# Reading a nanobody interface on adenylate kinase

Adenylate kinase is the enzyme that converts ATP and AMP into two molecules of ADP, and back again. The target here was a bacterial version, and the binder was a 119-residue nanobody. The site was a mix of helices and loops, presenting both hydrophobic side chains and charged ones, notably arginines.

Every structure and binding outcome below was predicted by computer, and none was measured in an assay.

Target sequence: MTDAFPKRLKAFVLFGAPGSGKGTQGRVLGEIPGFFHCACGDVFRALDTNSELGKKFVEVSSTGQLIPDEMTVELWVAQVKKWIDSGVYSPDSDIILLDGIPRSLNQAKILDQYVDVIQVIHLSCPDREELVRRMKRRAVKENRLDDANEETINKRIATYEAETKPMLEFYSEDAIANIDALQTPVKTLSDILNKITKLDL

Starting nanobody: EVQLVESGGGLVQPGGSLTLSCAASGFTIDDANTAWYRQAPGKKRELVAGIFLEALILYMDSVKGRFTISRDNAKNSVYLQMNSLRAEDTAVYYCATTRTLGGESSLVWGQGTLVTVSS

In silico complex, binder last:
Amino acid sequence: MTDAFPKRLKAFVLFGAPGSGKGTQGRVLGEIPGFFHCACGDVFRALDTNSELGKKFVEVSSTGQLIPDEMTVELWVAQVKKWIDSGVYSPDSDIILLDGIPRSLNQAKILDQYVDVIQVIHLSCPDREELVRRMKRRAVKENRLDDANEETINKRIATYEAETKPMLEFYSEDAIANIDALQTPVKTLSDILNKITKLDL
Amino acid sequence: EVQLVESGGGLVQPGGSLTLSCAASGFTIDDANTAWYRQAPGKKRELVAGIFLEALILYMDSVKGRFTISRDNAKNSVYLQMNSLRAEDTAVYYCATTRTLGGESSLVWGQGTLVTVSS
């Protein structure tokens, strides 16, 4: 039934709004011995479109159909197996840090067959006004002044929150660590590490 | 209102260029799967170019090297740069993107923009 791995992989899930620094924190955590950072983009960038599964993906996407969550998770499983086979990720000793997957509640349910999510790290931004200021500064710094509009930024934050809430509710409330992401990266990391070190790993 | 609105189609001579734009409203395309499809008269709709799962970019073989798909999350828009156009590129071009709401994913389609490549 779930013969893809001998047992479910110990995992953390990373969630974070735009501007939260999720990818940066994930990469730093992945440099710690015992952790492996699994960024969704790296998984799917490595897809071999000539493989049997890759050909199925190309066929579905070519016909204008919605890519099934089952297929997305199958692609993820295939890449994780390659990392296990190459020794890049060692499931017996590493915790896999999931960054950018699951992307929907249905994906979270399917993925649960393969992973044992022991911690959800939610890089939250409780001060909405400060998140908006942070996103404005980024838009200005990147020379996109027309994108520094506060209404547009607020819409993006609201959309992220609405899309993420069902996935957060899938996980046990006790497993969710809400970490204030509006701090300096060092302080944010410190808070993450404080949560991690209290776990019985 | 959830909408995708395509623009930039028109009449162009062989060897010419067009830029198609697709603006999303009522939702954001951040991290969405997004693609351009086309349908010529009497033919099935076919994928032209897509950005899937944040990072995987696919092009149909006949447009590789001539077309470039891009996404601007800040403008909530997807673009298709079409260079070295050929008569065979004549079609209605559609933008499609995934949207996840309430834990369910769905596919949103635009109305289409006509591209005619003719002498």
């Amino acid at each position: 039934m779930t013969d893809a791995f001998p047992k479910r992989l110990k995992a953390f899930v990373l969630f974070g709004a735009p501007g939260s620094g999720k990818g940066t924190q994930g990469r730093v955590l992945g440099e710690i011995p015992g952790f492996f950072h699994c960024a969704c983009g790296d998984v799917f960038r490595a897809l071999d479109t000539n493989s049997e599964l890759g050909k199925k993906f190309v066929e579905v996407s070519s016909t204008g159909q919605l890519i099934p969550d089952e297929m997305t998770v199958e692609l993820w499983v295939a890449q994780v197996k390659k990392w296990i086979d190459s020794g890049v990720y060692s499931p017996d000793s590493d915790i896999i840090l999931l960054d950018g997957i699951p992307r929907s509640l249905n994906q979270a349910k399917i993925l649960d067959q393969y992973v044992d999510v022991i911690q959800v790290i939610h890089l939250s931004c409780p001060d909405r006004e400060e998140l908006v200021r942070r996103m404005k500064r980024r838009a200005v710094k990147e020379n996109r002044l027309d994108d520094a509009n506060e209404e547009t930024i607020n819409k993006r934050i609201a959309t992220y929150e609405a899309e993420t809430k069902p996935m957060l509710e899938f996980y046990s409330e006790d497993a969710i660590a809400n970490i204030d992401a509006l701090q300096t990266p060092v302080k944010t990391l410190s808070d993450i590490l404080n949560k991690i070190t209290k776990l019985d790993l | 209102e959830v909408q995708l609105v395509e623009s930039g189609g028109g009449l162009v001579q062989p060897g010419g260029s067009l830029t198609l734009s697709c603006a999303a409203s009522g939702f954001t395309i951040d991290d969405a799967n997004t693609a351009w499809y086309r349908q010529a008269p009497g033919k099935k709709r076919e994928l032209v170019a897509g950005i899937f799962l944040e990072a995987l970019i696919l092009y149909m073989d006949s447009v590789k090297g001539r077309f470039t798909i891009s996404r601007d999350n800040a403008k909530n828009s997807v673009y298709l740069q079409m260079n070295s156009l050929r008569a065979e590129d004549t079609a209605v071009y559609y933008c499609a993107t995934t949207r996840t709401l309430g834990g369910e994913s769905s596919l949103v389609w635009g109305q289409g923009t006509l591209v005619t490549v003719s002498s």

Residues are numbered sequentially along each chain, without an antibody numbering scheme. In the starting model, the nanobody's CDR2 loop lay against target F44 and F57, CDR1 reached target R103 and R156, and CDR3 touched target L66 and S104. The framework joined in around target S61, S62 and G64. A script chose the mutations, and each variant was built on, and compared with, the best design so far: the incumbent.

## 1. L58→S

L58→S, in CDR2, was predicted to be very harmful. The leucine had rested against target F57, and with serine the nanobody could not be placed reliably on the target. A small hydroxyl side chain is probably a poor substitute for hydrocarbon beside an aromatic ring. The starting design remained the incumbent.

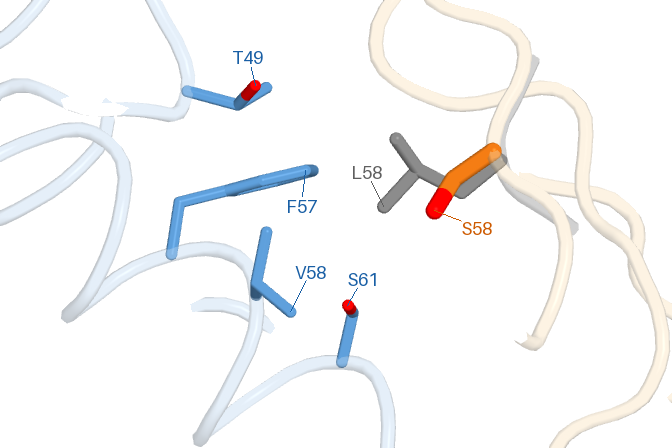
L58→S near target F57, V58 and S61, with the old side chain in gray, the new one in orange and target residues in blue. The close-ups each come from a single predicted structure, whose polar contacts are dashed; the description keeps to bonds found in a majority of the models.

## 2. L53→F

With L53→F in CDR2, predicted affinity increased sharply. Leucine had packed against target F44 alone, whereas phenylalanine also reached target F57, I67 and T72. The larger, flat ring appeared to fill a hydrophobic pocket that leucine had left partly empty, outweighing a lost contact between binder T28 and target R156. This variant became the incumbent.

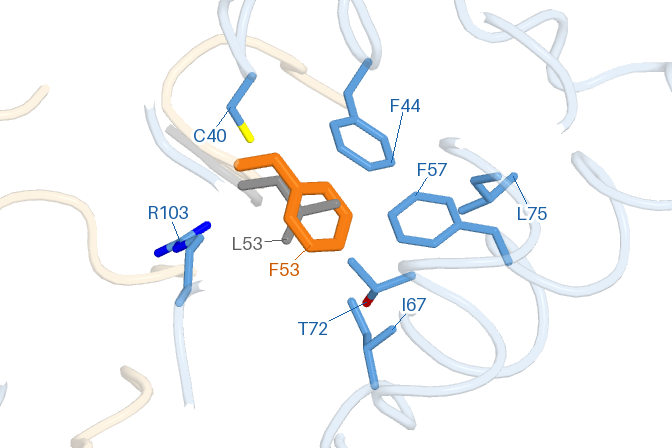
L53→F among target F44, F57, I67 and T72.

## 3. F53→L + S105→Q

The pair F53→L + S105→Q was predicted to bind worse. Leucine kept target F44 and touched target R103, but gave up the rest of the pocket. In CDR3, serine's packing against target L66 gave way to glancing contacts from glutamine. Given variant 2, losing the ring was the likely cause, and the pair was dropped.

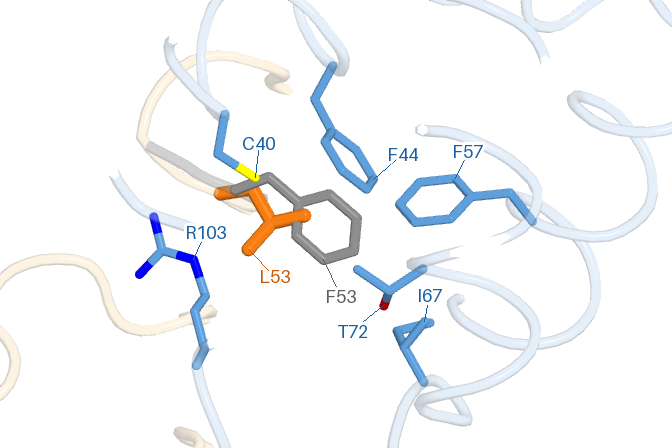
F53→L with target F44, F57, I67, T72 and R103.

## 4. D31→S + G103→I

D31→S + G103→I was predicted to be harmless, with no real gain. In CDR1, position 31 hydrogen-bonded to target R103 through its backbone, which serine could do too. In CDR3, isoleucine kept glycine's backbone bond to target L105, added one to target N106 and leaned on target P166. Binder G102 also bonded to target L105. These additions brought no evident benefit, so the incumbent stayed.

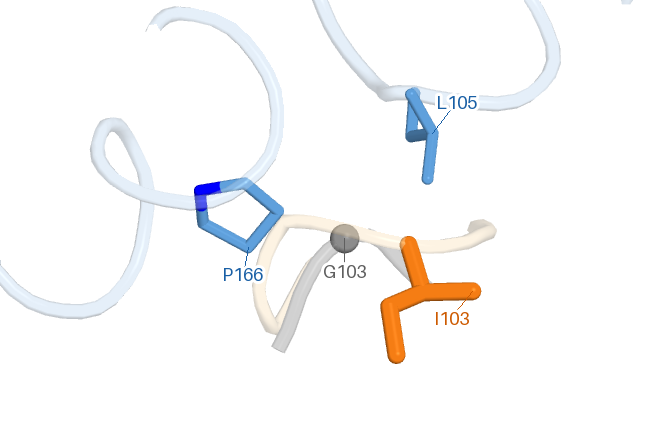
G103→I beside target L105 and P166.

## 5. F53→L + L56→D

Predicted affinity decreased steeply with F53→L + L56→D, both in CDR2. Binder L56 had nestled against target F44, L47 and F57, and the variant yielded no trustworthy bound structure. Burying a carboxylate among such side chains means stripping away its water with little in return. That plausibly compounded the loss of the ring, although the aspartate was never tried alone. Neither mutation was kept.

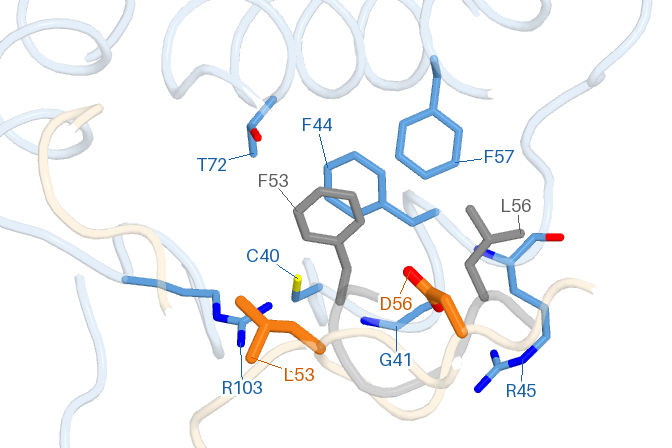
F53→L + L56→D laid onto the incumbent's pose, near target F44, R45, F57 and T72.

## 6. A32→N + F53→Q

A32→N + F53→Q was predicted to be harmful. Position 32, in CDR1, only grazed target R103 before and after. Glutamine at 53 held on to target F44 and hydrogen-bonded to target R103, but lost target F57, I67 and T72. The new polar bond seemingly could not replace the ring's packing, though a contribution from the asparagine could not be excluded. The incumbent stood.

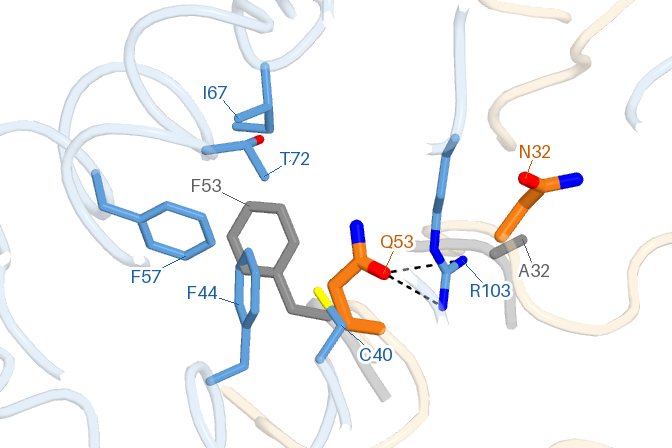
A32→N + F53→Q with target F44, F57, I67 and R103.

## 7. F52→N

The variant carrying F52→N was predicted to bind far worse and was discarded. This CDR2 phenylalanine had contacted target F57, S61 and I67, sharing part of its surface with binder F53. With asparagine, no dependable binding arrangement emerged. A short amide presumably left too much of that hydrophobic surface uncovered.

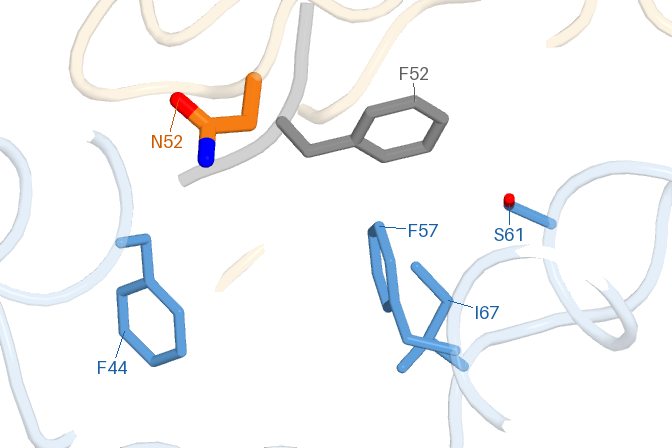
F52→N superimposed on the incumbent's pose, beside target F44, F57, S61 and I67.

## 8. T28→E

T28→E, in CDR1, left predicted affinity about the same. Threonine had touched target T159. Glutamate instead lay against target P18 and R156, forming a salt bridge with the arginine, while the backbone of binder G26 gained a hydrogen bond to target T159. Salt bridges often do little more than repay the cost of taking their charges out of water, which may have been the case here. The mutation was not adopted.

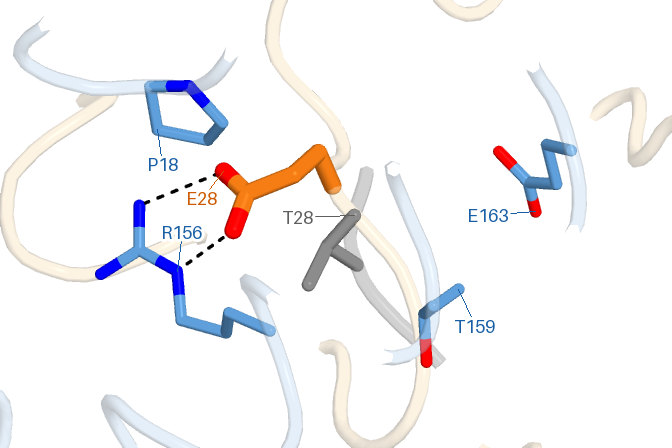
T28→E near target P18, R156 and T159.

## 9. N33→W + G102→D

N33→W + G102→D was predicted to be neutral. In CDR1, asparagine had hardly reached the target, whereas tryptophan packed against target F57, S61 and I67. Its neighbours changed partners: binder F52 traded target S61 for F44, binder F53 traded target F57 for C40 and R103, and binder D31 lost its hydrogen bond. Position 102, in CDR3, stayed at the fringe near target P166. The bulky indole may simply have redistributed the packing, and the incumbent was retained.

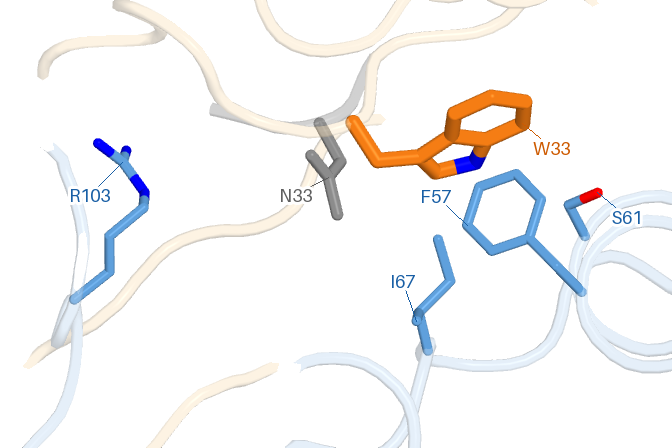
N33→W with target F57, S61, I67 and R103.

## 10. A55→W

A55→W caused a large decrease in predicted affinity and was rejected. Both side chains at this CDR2 position sat against target G41 and R45, and the only contact lost was between binder T28 and target T159, which hardly explains the result. One possibility is crowding: alanine can fit close to a helix at a glycine, where tryptophan may lack room.

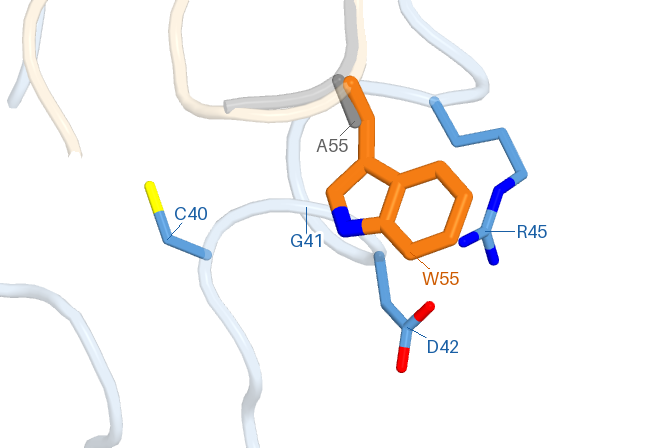
A55→W beside target G41, D42 and R45.

## 11. T100→S

T100→S, in CDR3, was predicted to be harmless. Threonine had only brushed target R103 and E163, and serine did much the same, also skimming target S104. The deleted methyl group apparently contributed little. With nothing gained, the incumbent kept its threonine.

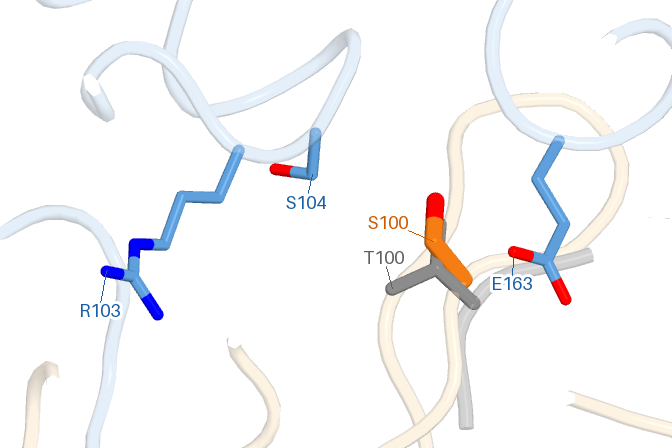
T100→S near target R103, S104 and E163.

## 12. F53→L + L56→F

With F53→L + L56→F, the nanobody was predicted to bind much worse. Leucine at 53 touched target C40, F44 and R103 but lost F57, I67 and T72. Phenylalanine at 56 kept target F44 and F57 but lost target L47. Among other shifts, binder A55 came away from target G41. The swap preserved CDR2's composition, suggesting that the ring's placement mattered more than overall hydrophobicity. It was not carried forward.

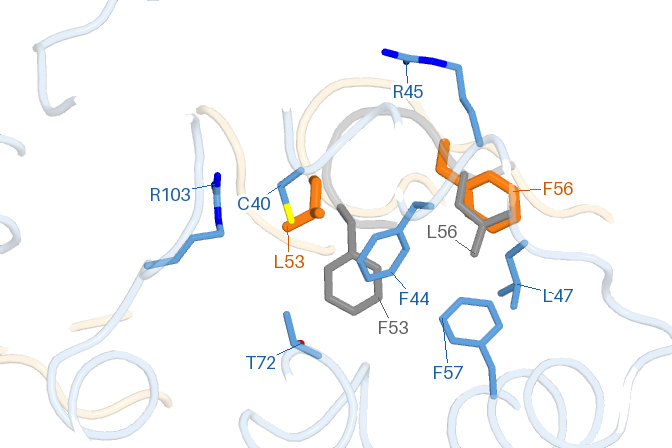
F53→L + L56→F among target C40, F44, L47, F57 and R103.

## 13. S105→Q

On its own, S105→Q was predicted to be helpful, and the variant became the incumbent. Serine had packed against target L66, while glutamine made only light contact with target L66, D69, R103 and S104. A longer polar side chain may suit those surroundings, but the contacts offered no clear explanation. In variant 3, any benefit had probably been masked by F53→L.

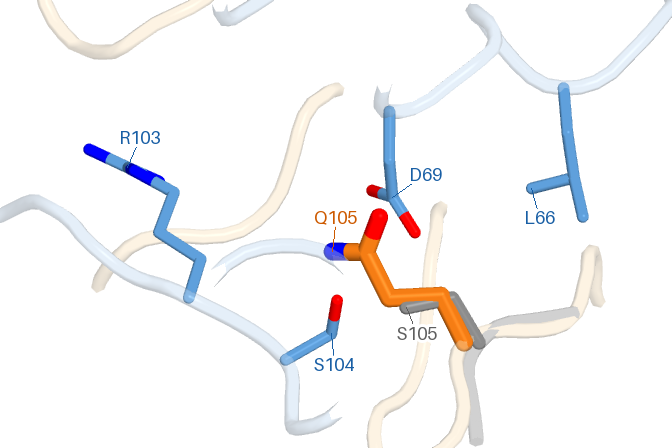
S105→Q with target L66, D69, R103 and S104.

## 14. G102→Y

Predicted affinity was essentially unchanged by G102→Y. The CDR3 glycine had scarcely met target A162 and P166, and tyrosine settled against the proline. Aromatic rings often pair well with proline, but this contact may have been too peripheral to matter, consistent with the tolerated aspartate in variant 9. Glycine stayed.

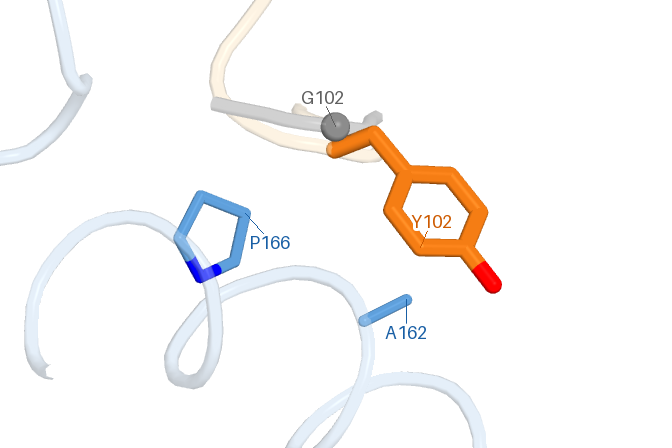
G102→Y beside target A162 and P166.

## 15. L56→M

L56→M was predicted to be harmful and was left behind. Methionine reached the same target residues as leucine, F44, L47 and F57, although neighbouring binder A55 lost contact with target R45. Branched leucine may have fitted this spot more snugly, and flexible methionine generally gives up more freedom when pinned in place.

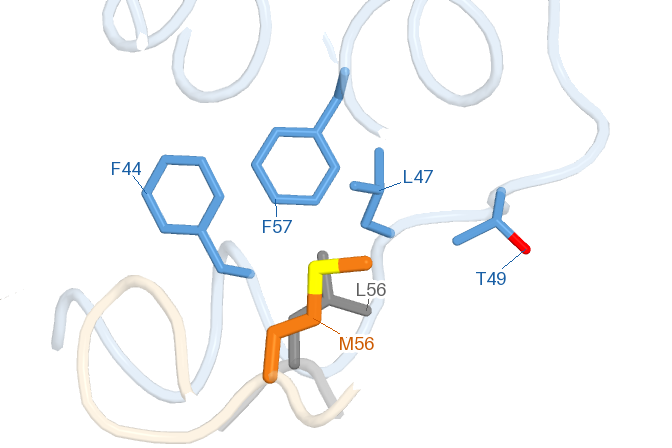
L56→M among target F44, L47, T49 and F57.

## 16. A32→Q + L101→P

Predicted affinity increased with A32→Q + L101→P, and both mutations entered the incumbent. Neither position made more than faint contact: 32 stayed near target R103 and now approached target E163, while 101 shifted from target A162 to E163. Elsewhere, binder Q105 gained a hydrogen bond to target D69. Proline restricts the backbone and might have steadied CDR3 in a shape that allowed this bond, but neither mutation was tried alone, so the credit belongs to the pair.

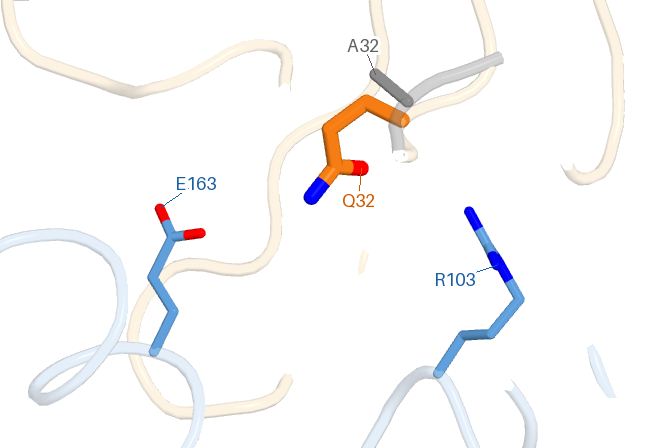
A32→Q near target R103 and E163.

## 17. L107→M

The L107→M variant was predicted to bind about as well as the incumbent and did not replace it. This CDR3 leucine had lain against target Q65 and L66, and methionine retained only L66. Unlike position 56, this spot seemed to accept either hydrophobic shape.

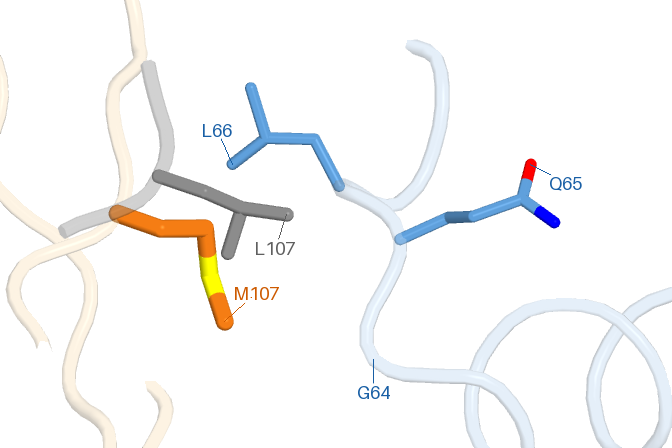
L107→M beside target G64, Q65 and L66.

## The resulting design

The best design overall was variant 16, carrying A32→Q + L53→F + L101→P + S105→Q. It was predicted to bind far better than the start, and its interface was modelled with confidence.

Final sequence: EVQLVESGGGLVQPGGSLTLSCAASGFTIDDQNTAWYRQAPGKKRELVAGIFFEALILYMDSVKGRFTISRDNAKNSVYLQMNSLRAEDTAVYYCATTRTPGGEQSLVWGQGTLVTVSS

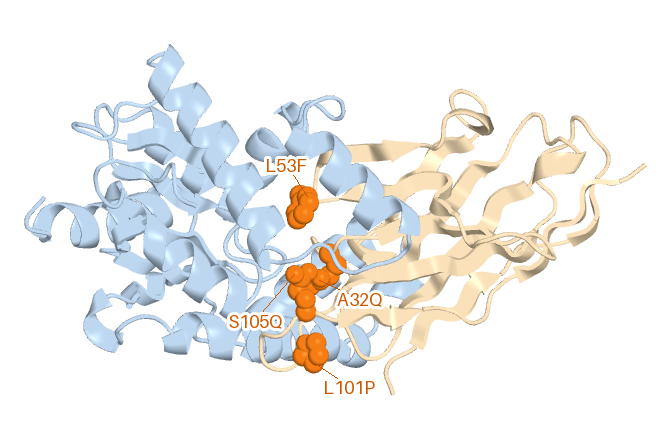
The whole final complex, with the target in pale blue, the binder in pale orange and side chains that differ from the start as orange spheres.

## What this target wants from a binder

Above all, the predictions favored a closely fitted, hydrophobic CDR2 over target F44, F57 and I67. On the binder, that meant phenylalanines at 52 and 53, leucines at 56 and 58, and a small alanine at 55, facing target G41 and R45.

Around that core, they favored binder Q105, within reach of target L66 and D69, along with the Q32 and P101 pair. The final model also had salt bridges from binder D30, E54, D72 and R99 to target R156, R103, R144 and E163, respectively, though no variant probed them. Binder positions 28, 31, 33, 100, 102, 103 and 107 tolerated the mutations tried, but extra contacts there did not raise predicted affinity.

The changes to avoid, by these predictions, lay in CDR2: polar or charged replacements for its hydrophobic residues, bulk at 55, and even conservative substitutions such as leucine at 53 or methionine at 56. This patch appeared to need side chains matched to it in shape as well as in chemistry.